# Shaping a nanobody against a MarR family regulator

The starting design is a nanobody (VHH) that lies against a mostly helical surface of its target, a MarR family DNA-binding transcriptional regulator from Methylobacillus. All structures and outcomes here are computed predictions, not measurements, and real binding may differ.

Target sequence: MLPEPTADHIDQLVKDWETTKPGHDFSGMELATRLWRTATLLLKQSMEIISNAGLNQGEFDVLATLYRNGGSLSPTELYQRLLITSGAMTNRLDTLSQKGLVQRTPHPEDKRSLEVHITTEGRLLFDPIFEIYLEQLKSSLAIIPAEQRQALNQGMRQLLLSLESKPS

Starting nanobody: QVQLQESGGGLVQPGGSLRLSCAASGFPLSKHFVNWVRQAPEKGLEWVSAIIVKEKNGYYKDSVKGRFTVSRDNAKNTLYLQMNSLKPEDAAQYYCAKYAVPKKKSRLYRGQGTQVTVSS

This is the structural model for those sequences.
Amino acid sequence: MLPEPTADHIDQLVKDWETTKPGHDFSGMELATRLWRTATLLLKQSMEIISNAGLNQGEFDVLATLYRNGGSLSPTELYQRLLITSGAMTNRLDTLSQKGLVQRTPHPEDKRSLEVHITTEGRLLFDPIFEIYLEQLKSSLAIIPAEQRQALNQGMRQLLLSLESKPS
Amino acid sequence: QVQLQESGGGLVQPGGSLRLSCAASGFPLSKHFVNWVRQAPEKGLEWVSAIIVKEKNGYYKDSVKGRFTVSRDNAKNTLYLQMNSLKPEDAAQYYCAKYAVPKKKSRLYRGQGTQVTVSS
């Protein structure tokens, strides 16, 4: 059993604010700031894995989207699923194609449309990165007992559903 | 000059074991992302296992998890794959592979491979 930590950097941040503005309720700030810091550190961990393979996050996201959707999608389906502009998608596809990780071909049943395919080289690059990503997340989260992880995930789902239901 | 040389393949019965070696020269294995990949007849290359730069633990595709173990000896600059409980579907040419994704073209650097045959 590992000892429980007594304090983290967010505890000091809250303490500083309690000194500066006595009587305010900082519990929402404490939770939200800790969440943001935690997400930033986990994202940094993932980006290090991806960059070691010579990819940036946007390129990896295209490969992941193709892979989990049967290996091919149209450019329109890609930029819509990734919530980016068509111009940004074109740039990513050009780079990935130059790297040999995707290819674009005419759709066999509709000559007016294109299909973007993840290549064998793209799959060979993606598979180890994704497995490493999943195992490192599992390892990082293992400090939290499984029951607490489940409760945390459920609370985060509630919050995310509320935030995403708001019109933009 | 980057060079990878695989060895240790052979003929085994189902359930048998083999230990593959990959001797690297021209770069330190401890600082690069190097993997085991394989190719069965009439199939494309597929990823099998990896060990990342700063870790001792290996990573595996699902079908070999629990049966294969990847390891690295930095002093010998050699990558290993211990294969236990071999199945007919594991029969393939095995390669160790270094990924290099330069700005313009991705290159999978690999050796000549070593053949693993599983038959009763």

Residues are numbered sequentially along each chain, not by an antibody scheme. The binder's framework residues L45 and W47, with F33 in CDR1, I52 in CDR2 and Y99 in CDR3, cover a nonpolar strip formed by target L124, L125, P128 and I132. Beside it, binder Y59 and K65 meet the acidic target pair E131 and E135. Further along CDR3, the binder's backbone hydrogen-bonds to that of target K99.

Each candidate is made from, and compared with, the best design so far, called the incumbent.

## Candidate 1

Q: What does Y59→R do in the binder's CDR2?

A: It scores far below the incumbent. The tyrosine rests against target E131, I132 and E135, whereas the arginine variant cannot be placed reliably on the target. A positive charge looks attractive beside two glutamates, but the result suggests that it cannot replace the broad packing surface of the ring.

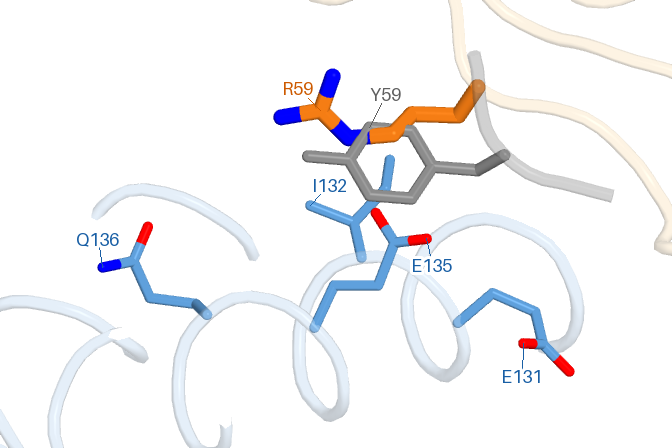
Y59→R is shown with the old side chain in gray, the new one in orange, and target E131, I132, E135 and Q136 in blue. Throughout, dashed lines are the polar contacts of just the one model drawn; some don't hold up in repeat predictions, and the text doesn't count them.

## Candidate 2

Q: How does the binder fare with E55→P, also in CDR2?

A: The modelled interface is about as good as before, and the starting design stays. Proline gives up the glutamate's hydrogen bond to target Q136 and only grazes that residue, while binder S106 stops packing against target K99. Neither contact appears essential.

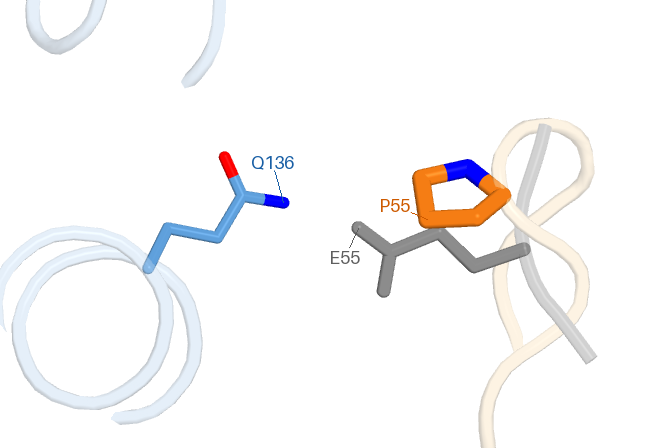
E55→P is shown beside target Q136.

## Candidate 3

Q: What follows from P102→T in the binder's CDR3?

A: The candidate scores about level with the incumbent and is not kept. Both residues make only glancing contact with target K99. Binder Y59 gains a hydrogen bond to target Q136, without evident benefit.

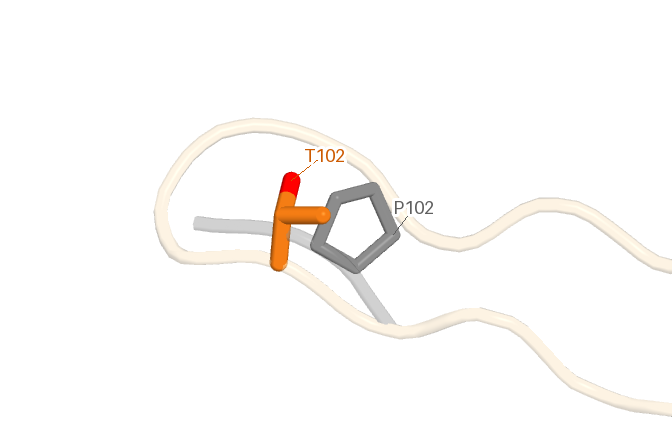
P102→T is shown with no target residue near enough to draw.

## Candidate 4

Q: What happens with Y59→L + Y99→V + L108→V, spanning CDR2 and CDR3?

A: This is expected to be a much weaker binder. In the incumbent, binder Y59 packs against target E131, I132 and E135, binder Y99 covers target L124 and L125, and binder L108 skims target E121 and L124. The variant has no dependable docked arrangement. Losing two aromatic rings plausibly removes too much packing, though the three effects cannot be separated.

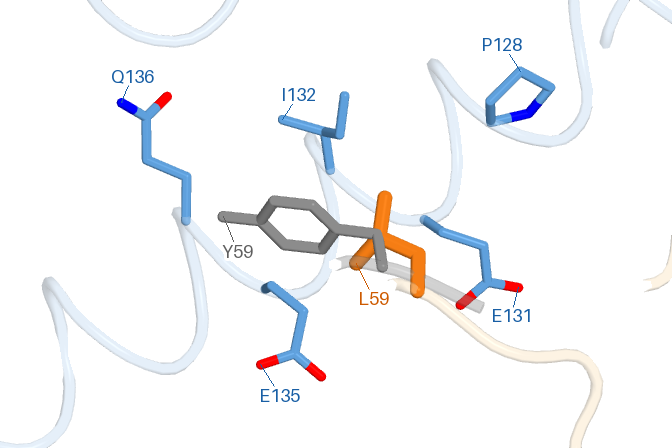
Y59→L is shown with target P128, E131, I132, E135 and Q136.

## Candidate 5

Q: How does Y59→R + S106→N + L108→F compare?

A: The modelled interface deteriorates sharply. With no trustworthy placement of the binder, it is unclear what becomes of the contacts between its residue 106 and target K99. Y59→R alone produces a large drop, and the two larger CDR3 side chains do not rescue it.

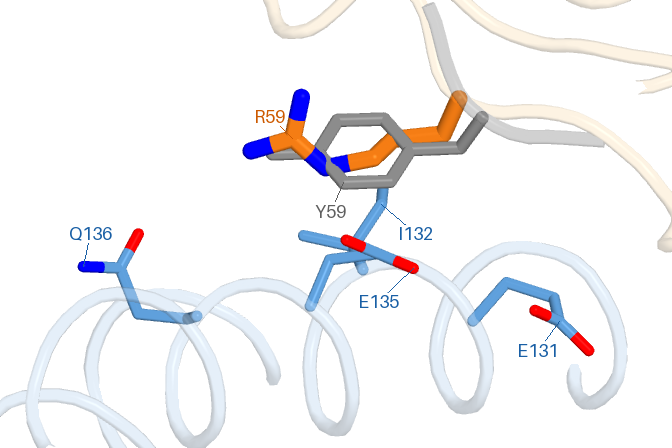
Y59→R is shown among target E131, I132, E135 and Q136.

## Candidate 6

Q: What is the effect of K104→T in CDR3?

A: Predicted binding is essentially unchanged, so the incumbent stands. The lysine shares a backbone hydrogen bond with target K99, while threonine only brushes target Q98 and K99. That bond seems dispensable here.

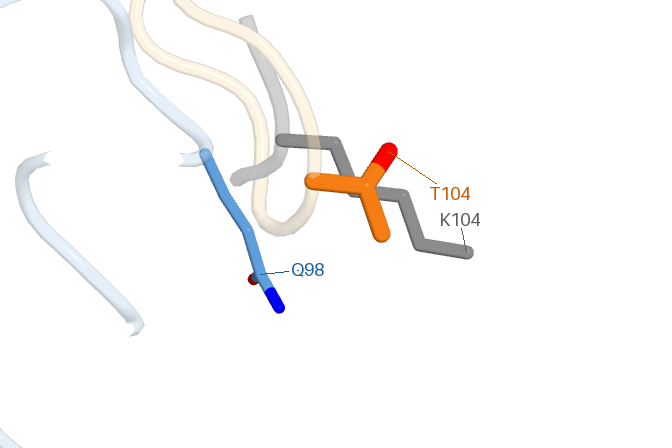
K104→T is shown next to target Q98.

## Candidate 7

Q: And the neighbouring substitution, K103→T?

A: It scores about the same and is set aside. The lysine makes faint contact with target Q98 and K99, and threonine with the latter alone, so there is little interaction to lose.

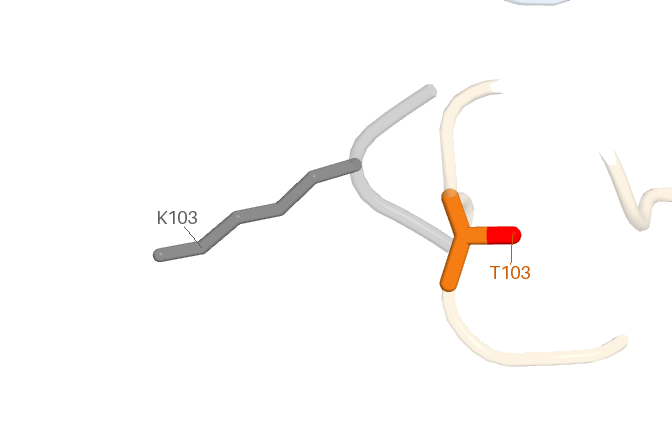
K103→T is shown with no target residue within drawing range.

## Candidate 8

Q: What comes of Y59→K + V101→M + R107→K, in CDR2 and CDR3?

A: The candidate scores far below the incumbent. No reliable complex emerges. Beforehand, binder V101 packs against target K99 and L125, and binder R107 has no lasting contact. Lysine at 59 may share arginine's inability to stand in for the ring, but the longer methionine could also contribute.

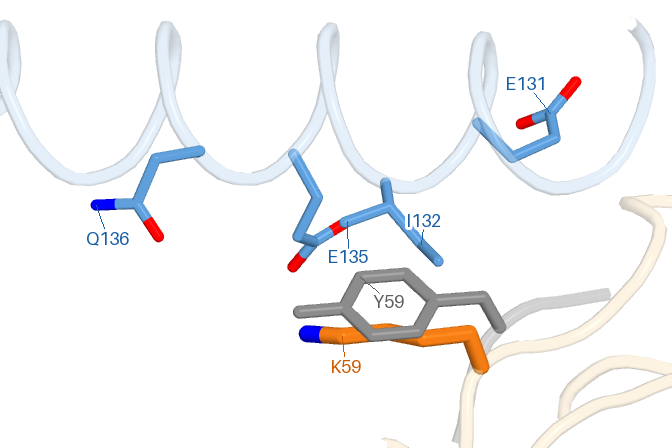
Y59→K is shown with target E131, I132, E135 and Q136.

## Candidate 9

Q: What does F33→L do in the binder's CDR1?

A: The modelled interface holds steady, and the substitution is not adopted. Phenylalanine lies against target P128 and I132, while the smaller leucine hardly reaches I132. In this design, the ring at 33 seems to matter much less than the one at 59.

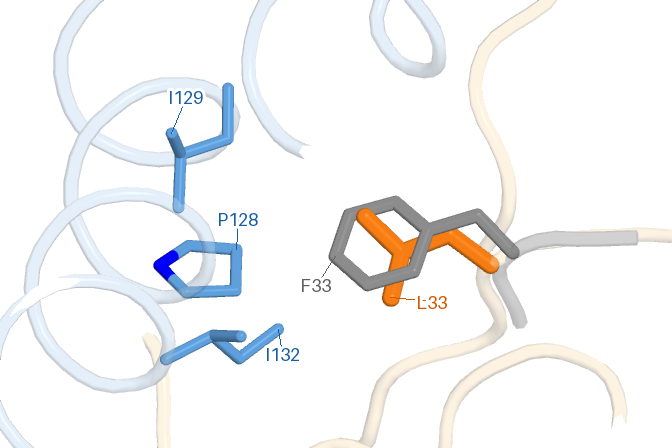
F33→L is shown near target P128, I129 and I132.

## Candidate 10

Q: How does CDR3 respond to K103→P?

A: The candidate scores on a par with the incumbent, which remains. Light contacts with target Q98 and K99 disappear. Since both threonine and the backbone-restricting proline are tolerated, this position probably contributes little.

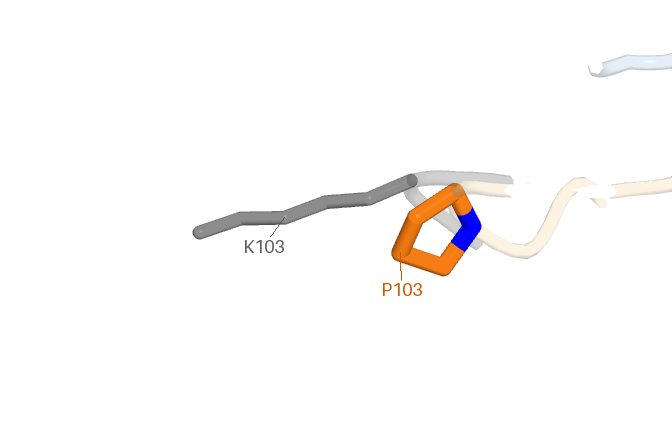
K103→P is shown with no target residue close enough to include.

## Candidate 11

Q: What about S30→L + E55→V + Y99→F, one substitution in each CDR?

A: It is expected to bind about as well as the incumbent and is not carried forward. Binder position 30 has no consistent target contact either way, and V55 loses the hydrogen bond to target Q136. Lacking a hydroxyl, binder F99 cannot hydrogen-bond to the backbone of target L124, but it packs against target E121, L124 and L125. Binder K105 gains a backbone hydrogen bond with target Q98. These changes may be minor, or they may cancel.

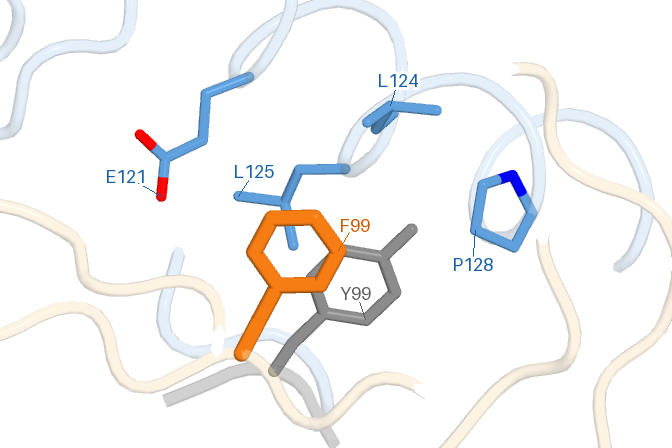
Y99→F is shown against target E121, L124, L125 and P128.

## Candidate 12

Q: What does S106→A do in CDR3?

A: It scores about even, leaving the starting design in place. Serine packs against target K99 and shares a backbone hydrogen bond with it, whereas alanine makes only slight contact. The loop apparently tolerates this looser fit.

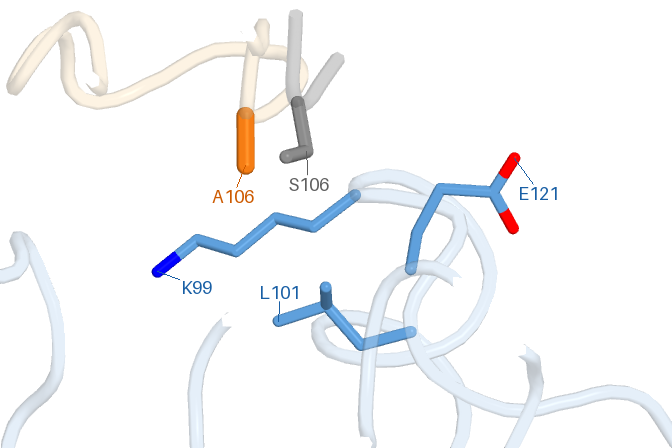
S106→A is shown with target K99, L101 and E121.

## Candidate 13

Q: How does Y99→F + P102→T + K105→T fare, all within CDR3?

A: The modelled interface improves, and this becomes the incumbent. Binder F99 keeps the packing against target L124 and L125 without tyrosine's hydrogen bond, and a plain aromatic ring suits these leucines. Both threonines stay at the fringe, T102 near target K99 and T105 near target Q98 and K99. Binder Y59 gains a hydrogen bond to target Q136.

No single substitution can take the credit. P102→T alone is neutral despite bringing the same new bond, Y99→F appears in a neutral combination, and K105→T has not been isolated.

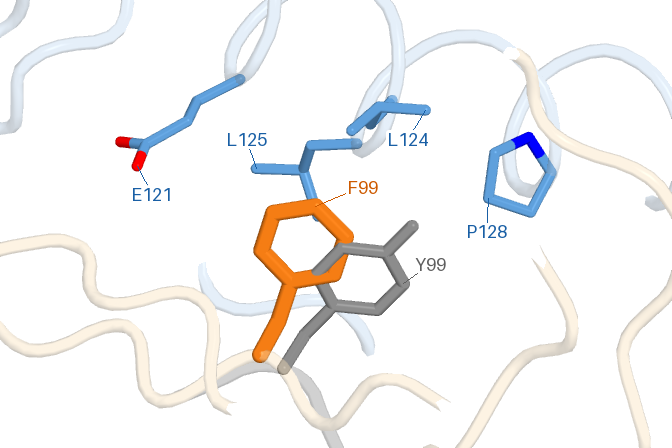
Y99→F is shown beside target E121, L124, L125 and P128.

## Candidate 14

Q: What happens when the new incumbent receives T102→V?

A: It is expected to be a weaker binder and is dropped. Valine, with a methyl in place of threonine's hydroxyl, loses a marginal contact with target K99, and binder S106 no longer packs against target L101. A shift in the loop may be responsible. A hydroxyl is unlikely to be a general requirement, since proline matches threonine in the starting design.

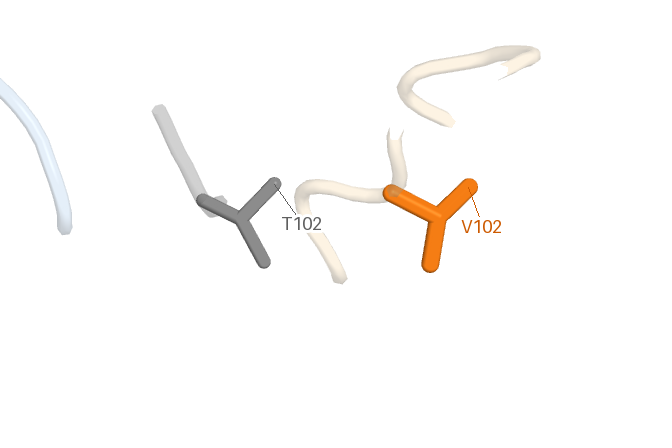
T102→V is shown with the old binder laid onto the new pose and no target residue near enough to draw.

## Candidate 15

Q: What does S106→A do alongside binder F99, T102 and T105?

A: It scores above the incumbent and replaces it. Serine here packs against target K99 and L101. Alanine keeps the L101 contact, which suits its nonpolar methyl group, and forms a backbone hydrogen bond with target K99. Meanwhile binder Y59 trades its hydrogen bond to target Q136 for packing against target E131. The same substitution is neutral in candidate 12, so its value appears to depend on the surrounding loop.

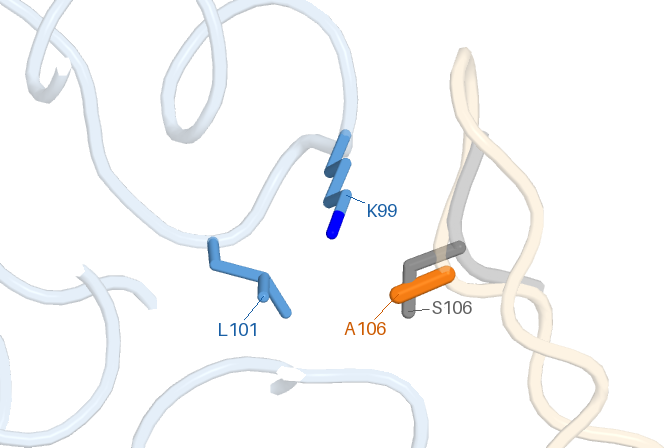
S106→A is shown with target K99 and L101.

## Candidate 16

Q: How does F33→L in CDR1 fare on this incumbent?

A: The result is expected to be a stronger binder, and it takes over as incumbent. Phenylalanine packs against target P128 and I132, while leucine only skims them, so the contacts do not explain the gain. The contrast with candidate 9 suggests that the altered CDR3 changes what fits best here.

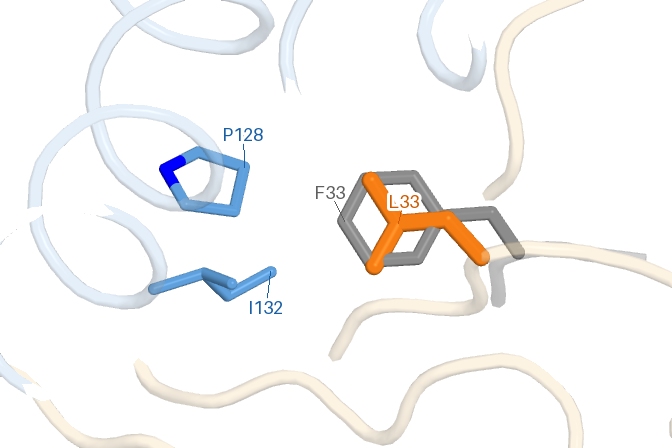
F33→L is shown beside target P128 and I132.

## Candidate 17

Q: What results from L33→F + Y59→L + A106→P, across all three CDRs?

A: The modelled interface deteriorates badly, and the incumbent stays. The binder has no well-defined position on the target. The candidate reverses the previous gain, removes the ring that covers target E131, I132 and E135, and puts a rigid proline beside target K99 and L101. Any of these could hurt, although replacement of binder Y59 is common to every large drop.

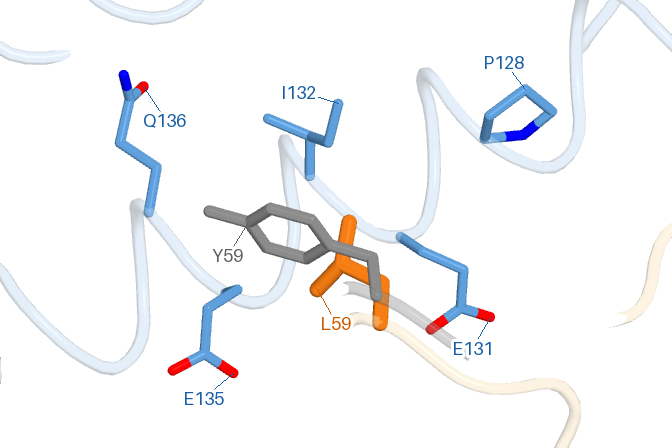
Y59→L is shown among target P128, E131, I132, E135 and Q136.

## The resulting design

The best design is candidate 16, which carries F33→L + Y99→F + P102→T + K105→T + S106→A. It scores far above the start, and its interface is predicted with moderate confidence.

Final nanobody: QVQLQESGGGLVQPGGSLRLSCAASGFPLSKHLVNWVRQAPEKGLEWVSAIIVKEKNGYYKDSVKGRFTVSRDNAKNTLYLQMNSLKPEDAAQYYCAKFAVTKKTARLYRGQGTQVTVSS

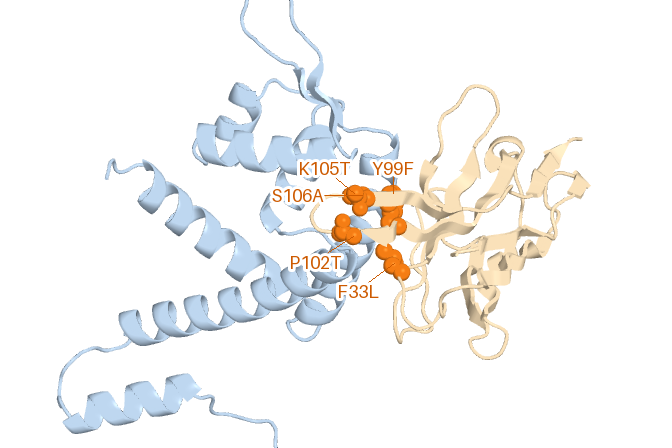
The whole final complex is shown with the target in pale blue, the binder in pale orange, and side chains that differ from the start as orange spheres.

## What this target wants from a binder

The predictions most clearly favor keeping tyrosine at binder position 59, against target E131, I132 and E135. Arginine there is very damaging alone, and combinations containing lysine or leucine also fall far behind. The two target glutamates already have a salt-bridge partner in binder K65.

The favored design covers the target's nonpolar strip with hydrophobic side chains. Binder V37 and L45 meet target L124, binder W47 meets target P128 and its acidic neighbours, and binder I52 meets target I132, though none of these four positions is varied. At binder position 99, either tyrosine or phenylalanine serves against target L124 and L125, while valine appears only in a poorly scoring combination.

In the reworked CDR3, the predictions favor alanine at 106, against target K99 and L101, and threonine over valine at 102. With that loop in place, they also prefer leucine to phenylalanine at binder position 33. Binder positions 55, 103 and 104 tolerate the replacements tried. Overall, the predictions favor leaving Y59 alone, not trading its packing for charge, and refining the edges of the interface, where a substitution that is neutral in one design can help in another.